# An antibody Fv against the edge of a DUF3850 domain

The starting design was an antibody Fv that, as modelled, laid its CDR-H3 along a strand near the C terminus of a DUF3850 domain-containing protein from Eubacteriales. All structures and outcomes here were computed, and none was confirmed by experiment.

Target: MEIIGISYVTKNGKTNYTLEVADDFPHYFQNAEAGRYAVGKKSESIYVGSLDCSQLKVGMEIEIIYDRMCTLANGKTYQPIKRIEVLTK

Starting design: VH: QVQLQESGPGLVKPSETLSLTCSISGVASSKAQRSWIRQSPGKGLEWIGYIQYKDRTNYNPSLKSRLTISVDTSKNQFSLKITSVTAADTAVYYCASRRLFVGFPEDYWGQGTPVTVSS VL: EIVLTQSPATLSVSPGGRASLSCRASQSIDNDLSWYQQKPGQAPRLVIYGASRRATDISPRFSGSRSGTDFNLTISRMQSGDFAVYFCQQDYTPAYTFGQGTKLEIK

Modelled complex:
């Protein structure tokens, strides 16, 4: 996925990052038998939190490695980000 | 755990092609940025270029017209070629491999191999 | 081309002392500066990346900092293994460039 935007908020000395990324549409969106079609890239906002993204730049190709799925007390699930690797600069 | 070793001729004649190979042992990754760096005797370090994910290359503009970096995945190797060499290409040549994890880079270098350009 | 100017060229420090090495960039490079240590006959070893982040297994005695385009490496409580040549390197934009080095020697 390619970074197309980086935003962050600093409060109480802590910085939290959000990445805007673009990637190919998943296979689900490209299924002619189901009448699903797509062209171009699918964009996504990814909340990274306090993981230090100060070295990331727009235009880098990255891979996000997720940890095991977690269940919150309210029964909702999420996958925390384990790490981010820069594949191309 | 990852080890890099440069190999190739230590002596190259002017106008000929310098050709070096970096062999990688241990856990290698096509996601690593694989670089060549040289160091002239008594001088600092000069970045030559790298090959990264999907075989994308980036070369030092001062060398770009004479420079090729390539990969042999089946042998776990990457190579350097510099054509039309002169005495200015005499240096110790290093290969390096780096994975660029946010907050945790993995950085490995070979021991270096001296190359002399002389008649 | 981004020029990195290191100073001093040579720095003499007693064992147990403190060293401060300077690297100045010719333009803004954000925090995209690394410090390498090189001992005779060895390849460079990464010590600091991102201006201030220690590489794996690097002692807390090593500290990096930035002020604008001025970058510093500080080594406290100098040990015998710390006497080497130190290079700064920018990875802000290709062509990546190195400083000319600072030799850190026993006083």
């Amino acid at each position: 996925m390619e970074i197309i935007g980086i935003s962050y908020v600093t409060k109480n000395g802590k910085t939290n990052y959000t990445l805007e990324v673009a990637d190919d549409f998943p296979h689900y969106f490209q299924n002619a038998e189901a009448g699903r079609y797509a062209v171009g890239k699918k964009s996504e906002s990814i909340y990274v939190g306090s993981l230090d993204c100060s070295q990331l730049k727009v235009g880098m190709e990255i891979e996000i490695i997720y940890d095991r799925m977690c269940t919150l007390a309210n029964g909702k699930t999420y996958q925390p980000i384990k790490r981010i690797e820069v594949l191309t600069k | 755990q990852v080890q890099l070793q440069e190999s190739g001729p230590g002596l190259v004649k002017p106008s000929e092609t310098l050709s070096l190979t970096c062999s990688i042992s241990g856990v290698a990754s096509s996601k690593a940025q694989r670089s060549w760096i040289r160091q002239s005797p008594g001088k600092g370090l000069e970045w030559i270029g790298y090959i990264q994910y999907k075989d994308r290359t980036n070369y030092n503009p001062s060398l770009k017209s004479r420079l090729t970096i390539s990969v042999d995945t089946s042998k776990n190797q990457f190579s350097l070629k510099i054509t039309s060499v002169t005495a200015a290409d005499t240096a110790v040549y290093y290969c390096a491999s780096r994975r660029l994890f946010v907050g945790f880079p993995e950085d490995y270098w070979g021991q270096g191999t001296p190359v002399t350009v002389s008649s | 081309e981004i020029v990195l100017t290191q100073s001093p060229a040579t720095l003499s420090v007693s064992p147990g002392g403190r060293a401060s090495l300077s690297c100045r960039a010719s333009q803004s490079i954000d925090n995209d500066l690394s410090w390498y240590q090189q001992k005779p006959g060895q390849a460079p070893r990464l010590v600091i990346y991102g201006a201030s982040r220690r590489a794996t297994d690097i002692s807390p005695r090593f500290s990096g900092s930035r002020s604008g385009t001025d970058f510093n490496l500080t080594i406290s409580r100098m040990q015998s293994g710390d006497f080497a040549v130190y290079f700064c390197q920018q990875d802000y934009t290709p062509a990546y460039t190195f400083g000319q080095g600072t030799k850190l020697e026993i006083k």

Numbering is sequential along each chain. Binder residues are marked VH or VL, and unmarked residues belong to the target.

VH Leu100 and Val102 made backbone hydrogen bonds with Val86 and Ile84, while VH Phe101 lay against Arg83 and Glu85. Salt bridges surrounded them: VH Lys31, Lys54 and Arg99 paired with Glu63, Glu61 and Glu85, and VL Asp32, Arg53 and Asp91 with Lys57, Asp52 and Lys89, respectively.

## Around Thr88 and Lys57

In round 1, owing to VH Gln52Met and Val102Tyr, the predicted complex weakened sharply. VH Gln52 had rested on Thr88 and hydrogen-bonded to the Lys89 backbone, which a methionine side chain is poorly equipped to do. VH Val102 had nestled against Leu56 and Ile84, where tyrosine may be too bulky. The variant could not be placed reliably, and either mutation could have been responsible.

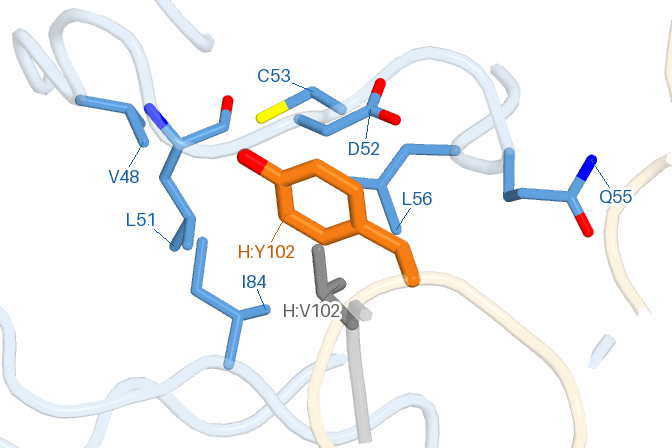
VH Val102Tyr overlaid on the earlier pose near Leu56 and Ile84, with the old side chain gray, the new one orange and target residues blue. Dashes in these pictures mark polar contacts in a single prediction; the text goes by what most predictions agree on, which may be fewer bonds.

Round 2 brought VL Asp30Glu and Tyr92Asp, and predicted binding held about level. Both positions had grazed Lys57. VL Glu30 still did, while VL Asp92 formed a salt bridge with it. That lysine already had VL Asp32 as a partner, so another carboxylate perhaps added little. Neither mutation was kept.

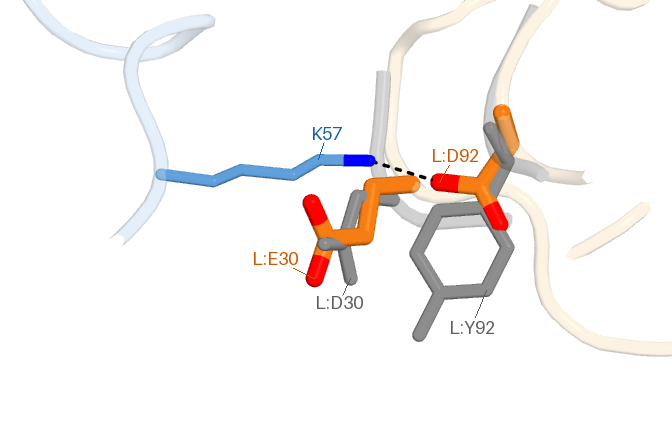
VL Tyr92Asp and Asp30Glu beside Lys57.

The verdict on VH Arg56Leu and VL Asn31Ser, in round 3, was greatly reduced predicted binding. The original residues had only brushed Thr88 and Gln55, respectively, yet no dependable pose emerged. Such light contacts did not explain the loss.

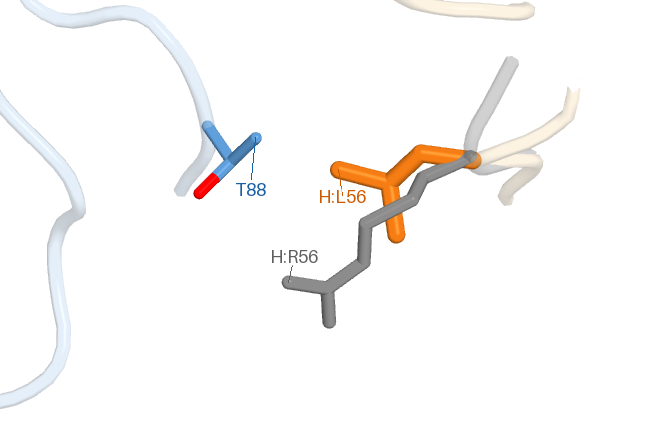
VH Arg56Leu overlaid on the earlier pose beside Thr88.

## CDR-H3 along the target strand

In round 4, VH Lys54His with Leu100Phe, compared with the running best, was predicted to reduce affinity severely, and the binding mode became uncertain. Histidine, mostly neutral, would be a poor substitute in the salt bridge to Glu61. VH Leu100 had fitted against Val86 and Lys89, where a rigid ring might disturb its backbone hydrogen bond.

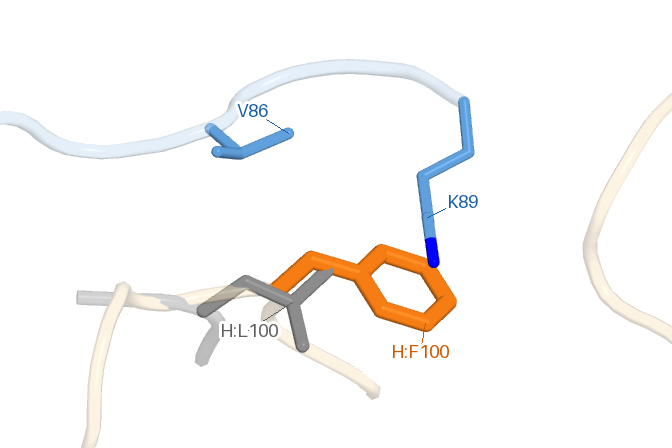
VH Leu100Phe with Val86 and Lys89.

Round 5 placed VH Arg56Tyr, VH Leu100Trp and VL Asp30Tyr in the running best and shifted predicted binding far downward. Again there was no credible pose. VH Arg56 and VL Asp30 had only skimmed Thr88 and Lys57, so I suspected crowding at VH 100, although neither aromatic residue was tested there alone.

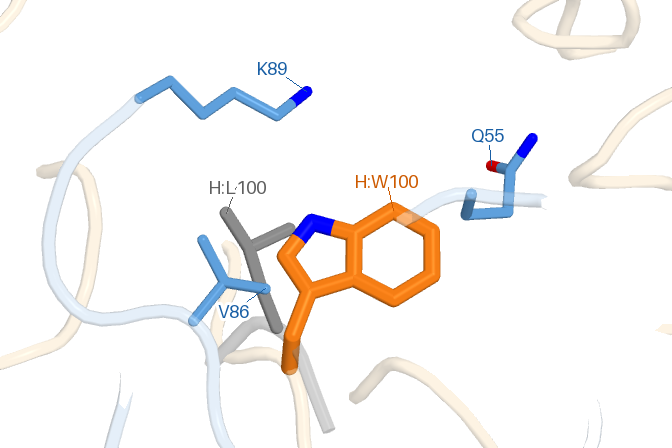
VH Leu100Trp overlaid on the earlier pose near Gln55, Val86 and Lys89.

With VH Phe104Tyr in round 6, the predicted complex stayed much as before. Both rings made only glancing contact with Arg83, so the added hydroxyl apparently found nothing useful to do. Phenylalanine was retained.

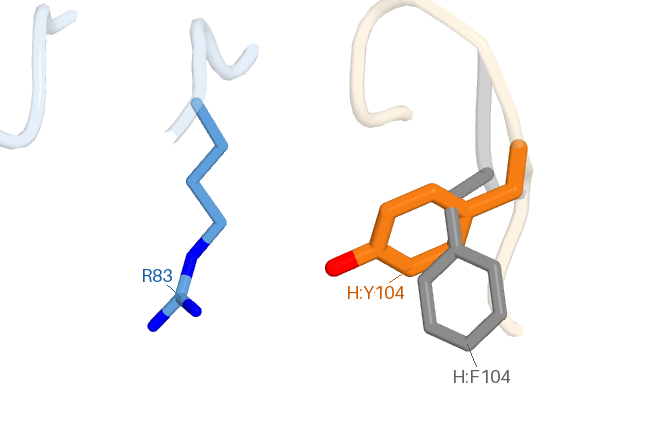
VH Phe104Tyr beside Arg83.

## The rim and neighbouring positions

Round 7 concerned VL Ala55Leu alone, and predicted binding improved. Neither side chain in this CDR-L2 position kept any contact with the target. Leucine may have filled space within the Fv, but the contacts offered no explanation. The mutation entered the running best.

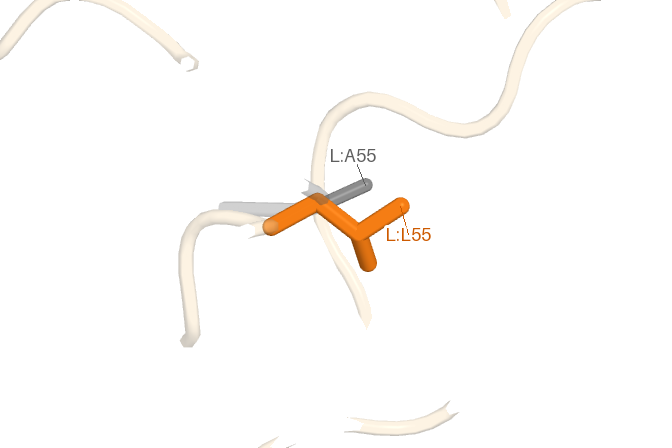
VL Ala55Leu, with no target residue close enough to draw.

For VH Ala28Ser and Arg56Lys in round 8, the verdict was improved predicted binding, and both were carried forward. VH 28 remained clear of the target. VH Lys56 settled against Thr88, which arginine had merely brushed, while VH Phe104 lost contact with Arg83. Lysine's slimmer tip may suit this spot, although the serine could also have contributed.

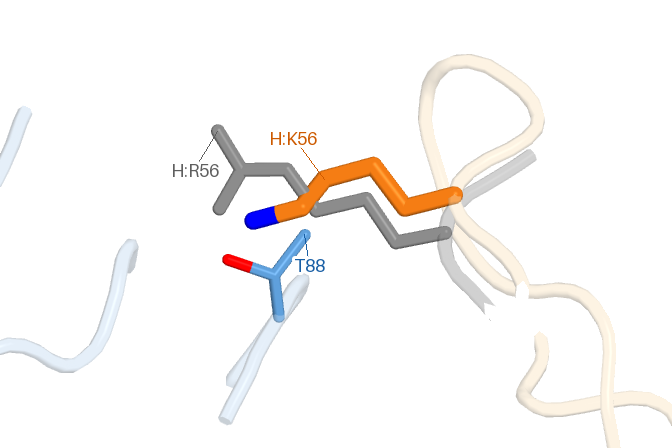
VH Arg56Lys beside Thr88.

In round 9, VH Gln52Arg, VH Phe101Tyr and VL Tyr49Phe were together predicted to cut affinity steeply relative to the running best. VH Tyr101 kept the contacts with Arg83 and Glu85. VH Arg52 still met Thr88 but lacked glutamine's hydrogen bond to the Lys89 backbone. VH Lys56 left Thr88, and the framework residue VL 49 loosened against Gln55. New hydrogen bonds from VH Tyr50 and VL Tyr96 to the Lys89 backbone, and a salt bridge from VL Asp32 to that lysine, evidently did not compensate.

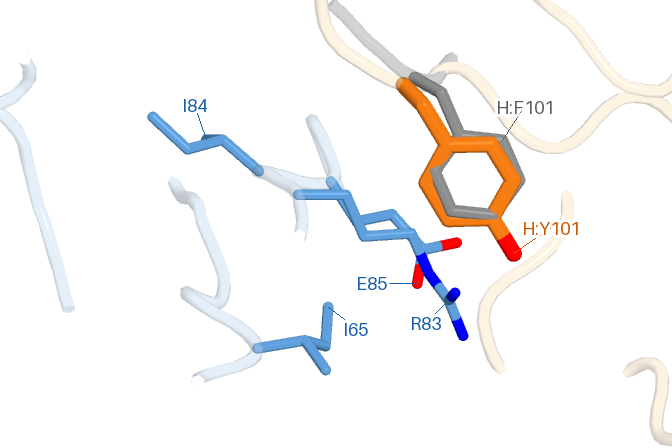
VH Phe101Tyr near Ile65, Arg83, Ile84 and Glu85.

Placing VH Arg98Tyr, VH Pro105Val and VL Pro94Asn in the running best in round 10 shifted predicted binding favorably, and all three were kept. Neither VH position engaged the target before or after, and VL Asn94 only just reached Lys89. However, VH Val102 gained contacts with Leu51 and Asp52. Changing the flanks of CDR-H3 may have let its tip seat more fully, though no mutation could be credited individually.

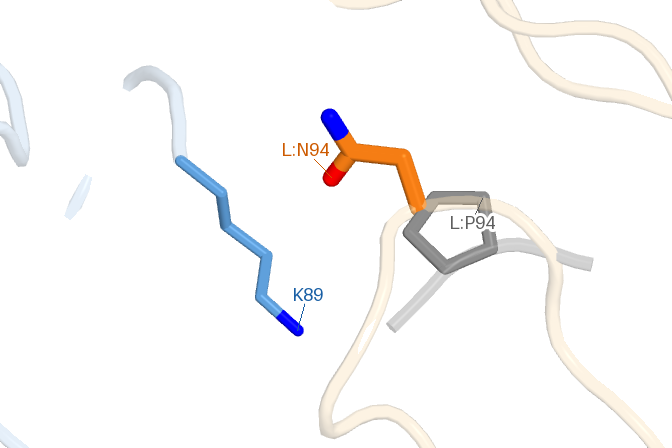
VL Pro94Asn beside Lys89.

## Arginines facing Glu85 and Asp52

In round 11, owing to VH Arg99Pro and VL Tyr96Leu, the predicted complex weakened greatly. The salt bridge from VH 99 to Glu85 and the hydrogen bond from VL 96 to Lys89 both vanished, and the Fv adopted another pose with neither new residue engaged. Both polar groups were gone, and proline may also have bent the loop just ahead of its strand pairing.

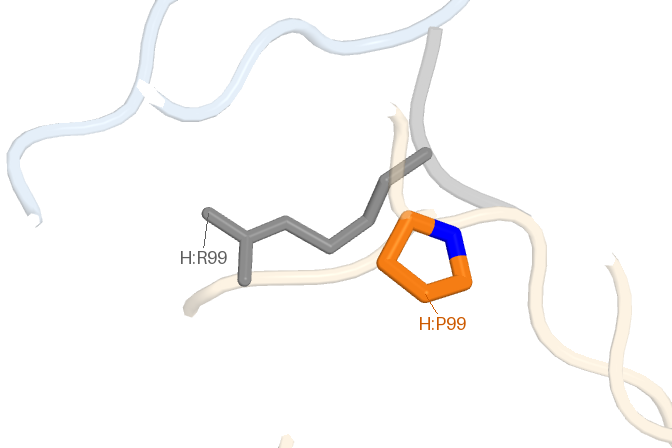
VH Arg99Pro, with the old binder laid onto the new pose and no target residue close enough to draw.

Round 12 tested VL Arg53Asn alone, and predicted binding worsened drastically. Arginine had lain against Asp52, formed a salt bridge with it and hydrogen-bonded to Ser54. In the shifted pose, asparagine only skimmed Asp67, Arg68, Met69 and Gln79, and VH Gln52 lost its bond to the Lys89 backbone. A short, neutral side chain apparently could not anchor this side of the site.

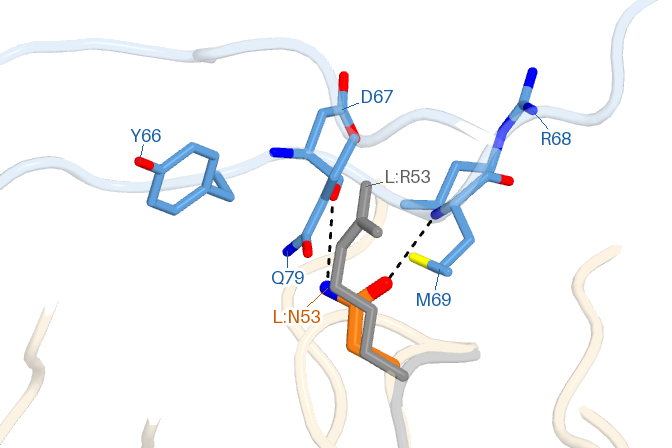
VL Arg53Asn near Asp67, Arg68, Met69 and Gln79, with the old binder laid onto the new pose.

The verdict on round 13, VH Arg99Ile with VL Tyr49Phe, was much poorer predicted binding. No trustworthy pose was found. VL Tyr49 had by then only a faint contact with Gln55, whereas VH Arg99 had paired with Glu85. Losing that charge was a plausible cause, as in round 11, but VL Tyr49Phe had also featured in the decline of round 9.

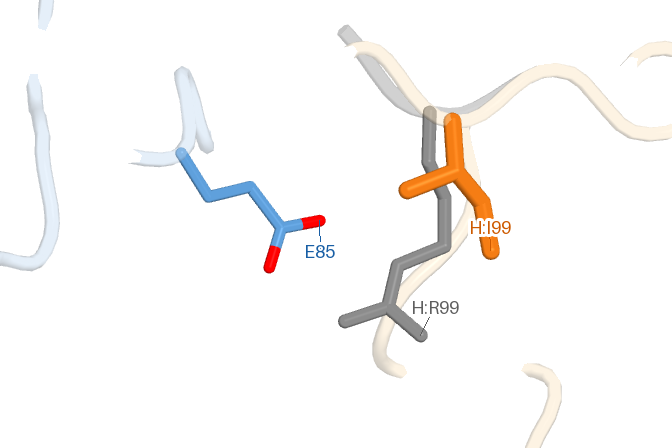
VH Arg99Ile overlaid on the earlier pose beside Glu85.

## The tip of CDR-H3

In round 14, VH Lys56Arg, Phe101Glu and Val102Ile were predicted to lower affinity far below that of the running best. The Fv moved, trading its contacts along Arg83 to Lys89 for others: VH Arg56 met Glu44 and Tyr66, VH Glu101 grazed Thr71, and VH Ile102 lay against Leu72. Arginine at VH 56 had been compatible with the original pose, so the CDR-H3 mutations seemed likelier causes. Glutamate would have faced a like charge at Glu85, and isoleucine might have overfilled valine's niche.

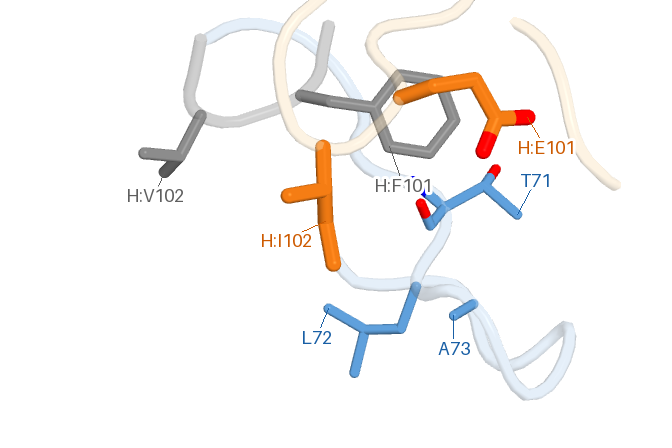
VH Val102Ile and Phe101Glu near Thr71, Leu72 and Ala73, with the old binder laid onto the new pose.

Round 15 put VH Gly103Pro into the running best, and predicted binding fell a long way. Glycine had lightly touched Asp52, while proline made no lasting contact in an altered pose. The loop probably needed backbone angles that glycine allows and proline forbids.

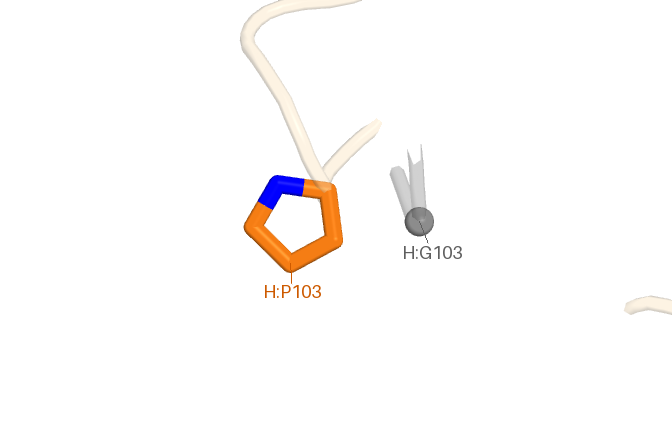
VH Gly103Pro, with the old binder laid onto the new pose and no target residue close enough to draw.

## The interface as a whole

The best design was that of round 10, carrying VH Ala28Ser, Arg56Lys, Arg98Tyr and Pro105Val with VL Ala55Leu and Pro94Asn. Its interface was confidently modelled, and its predicted binding far exceeded that of the starting design.

Final design: VH: QVQLQESGPGLVKPSETLSLTCSISGVSSSKAQRSWIRQSPGKGLEWIGYIQYKDKTNYNPSLKSRLTISVDTSKNQFSLKITSVTAADTAVYYCASYRLFVGFVEDYWGQGTPVTVSS VL: EIVLTQSPATLSVSPGGRASLSCRASQSIDNDLSWYQQKPGQAPRLVIYGASRRLTDISPRFSGSRSGTDFNLTISRMQSGDFAVYFCQQDYTNAYTFGQGTKLEIK

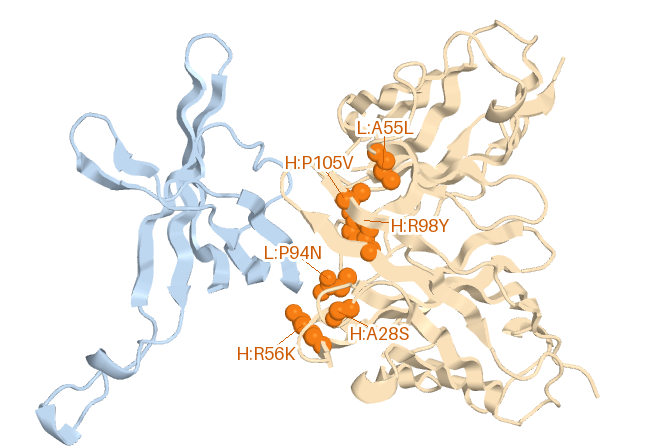
The final complex, with the target pale blue, the binder pale orange and the side chains that differ from the start as orange spheres.

The predictions favored a CDR-H3 paired backbone to backbone with Ile84 and Val86. It carried leucine at VH 100, an aromatic ring at VH 101, a compact valine at VH 102 against Leu51, Asp52, Leu56 and Ile84, and glycine at VH 103.

Around it they favored complementary charges: VL Arg53 for Asp52, VH Arg99, Lys54 and Lys31 for Glu85, Glu61 and Glu63, and VL Asp30 and Asp32 for Lys57. The target's C terminus was held by VH Gln52, Tyr53 and Lys56 with VL Asp91 and Tyr96.

They disfavored shortening VL Arg53 to asparagine and putting proline at VH 103. On evidence from combined mutations only, they also disfavored extra bulk at VH 100 or 102, an acid at VH 101, and replacing VH Gln52, Lys54 or Arg99. The predicted gains came from leaving the central contacts intact and changing residues beside or behind them.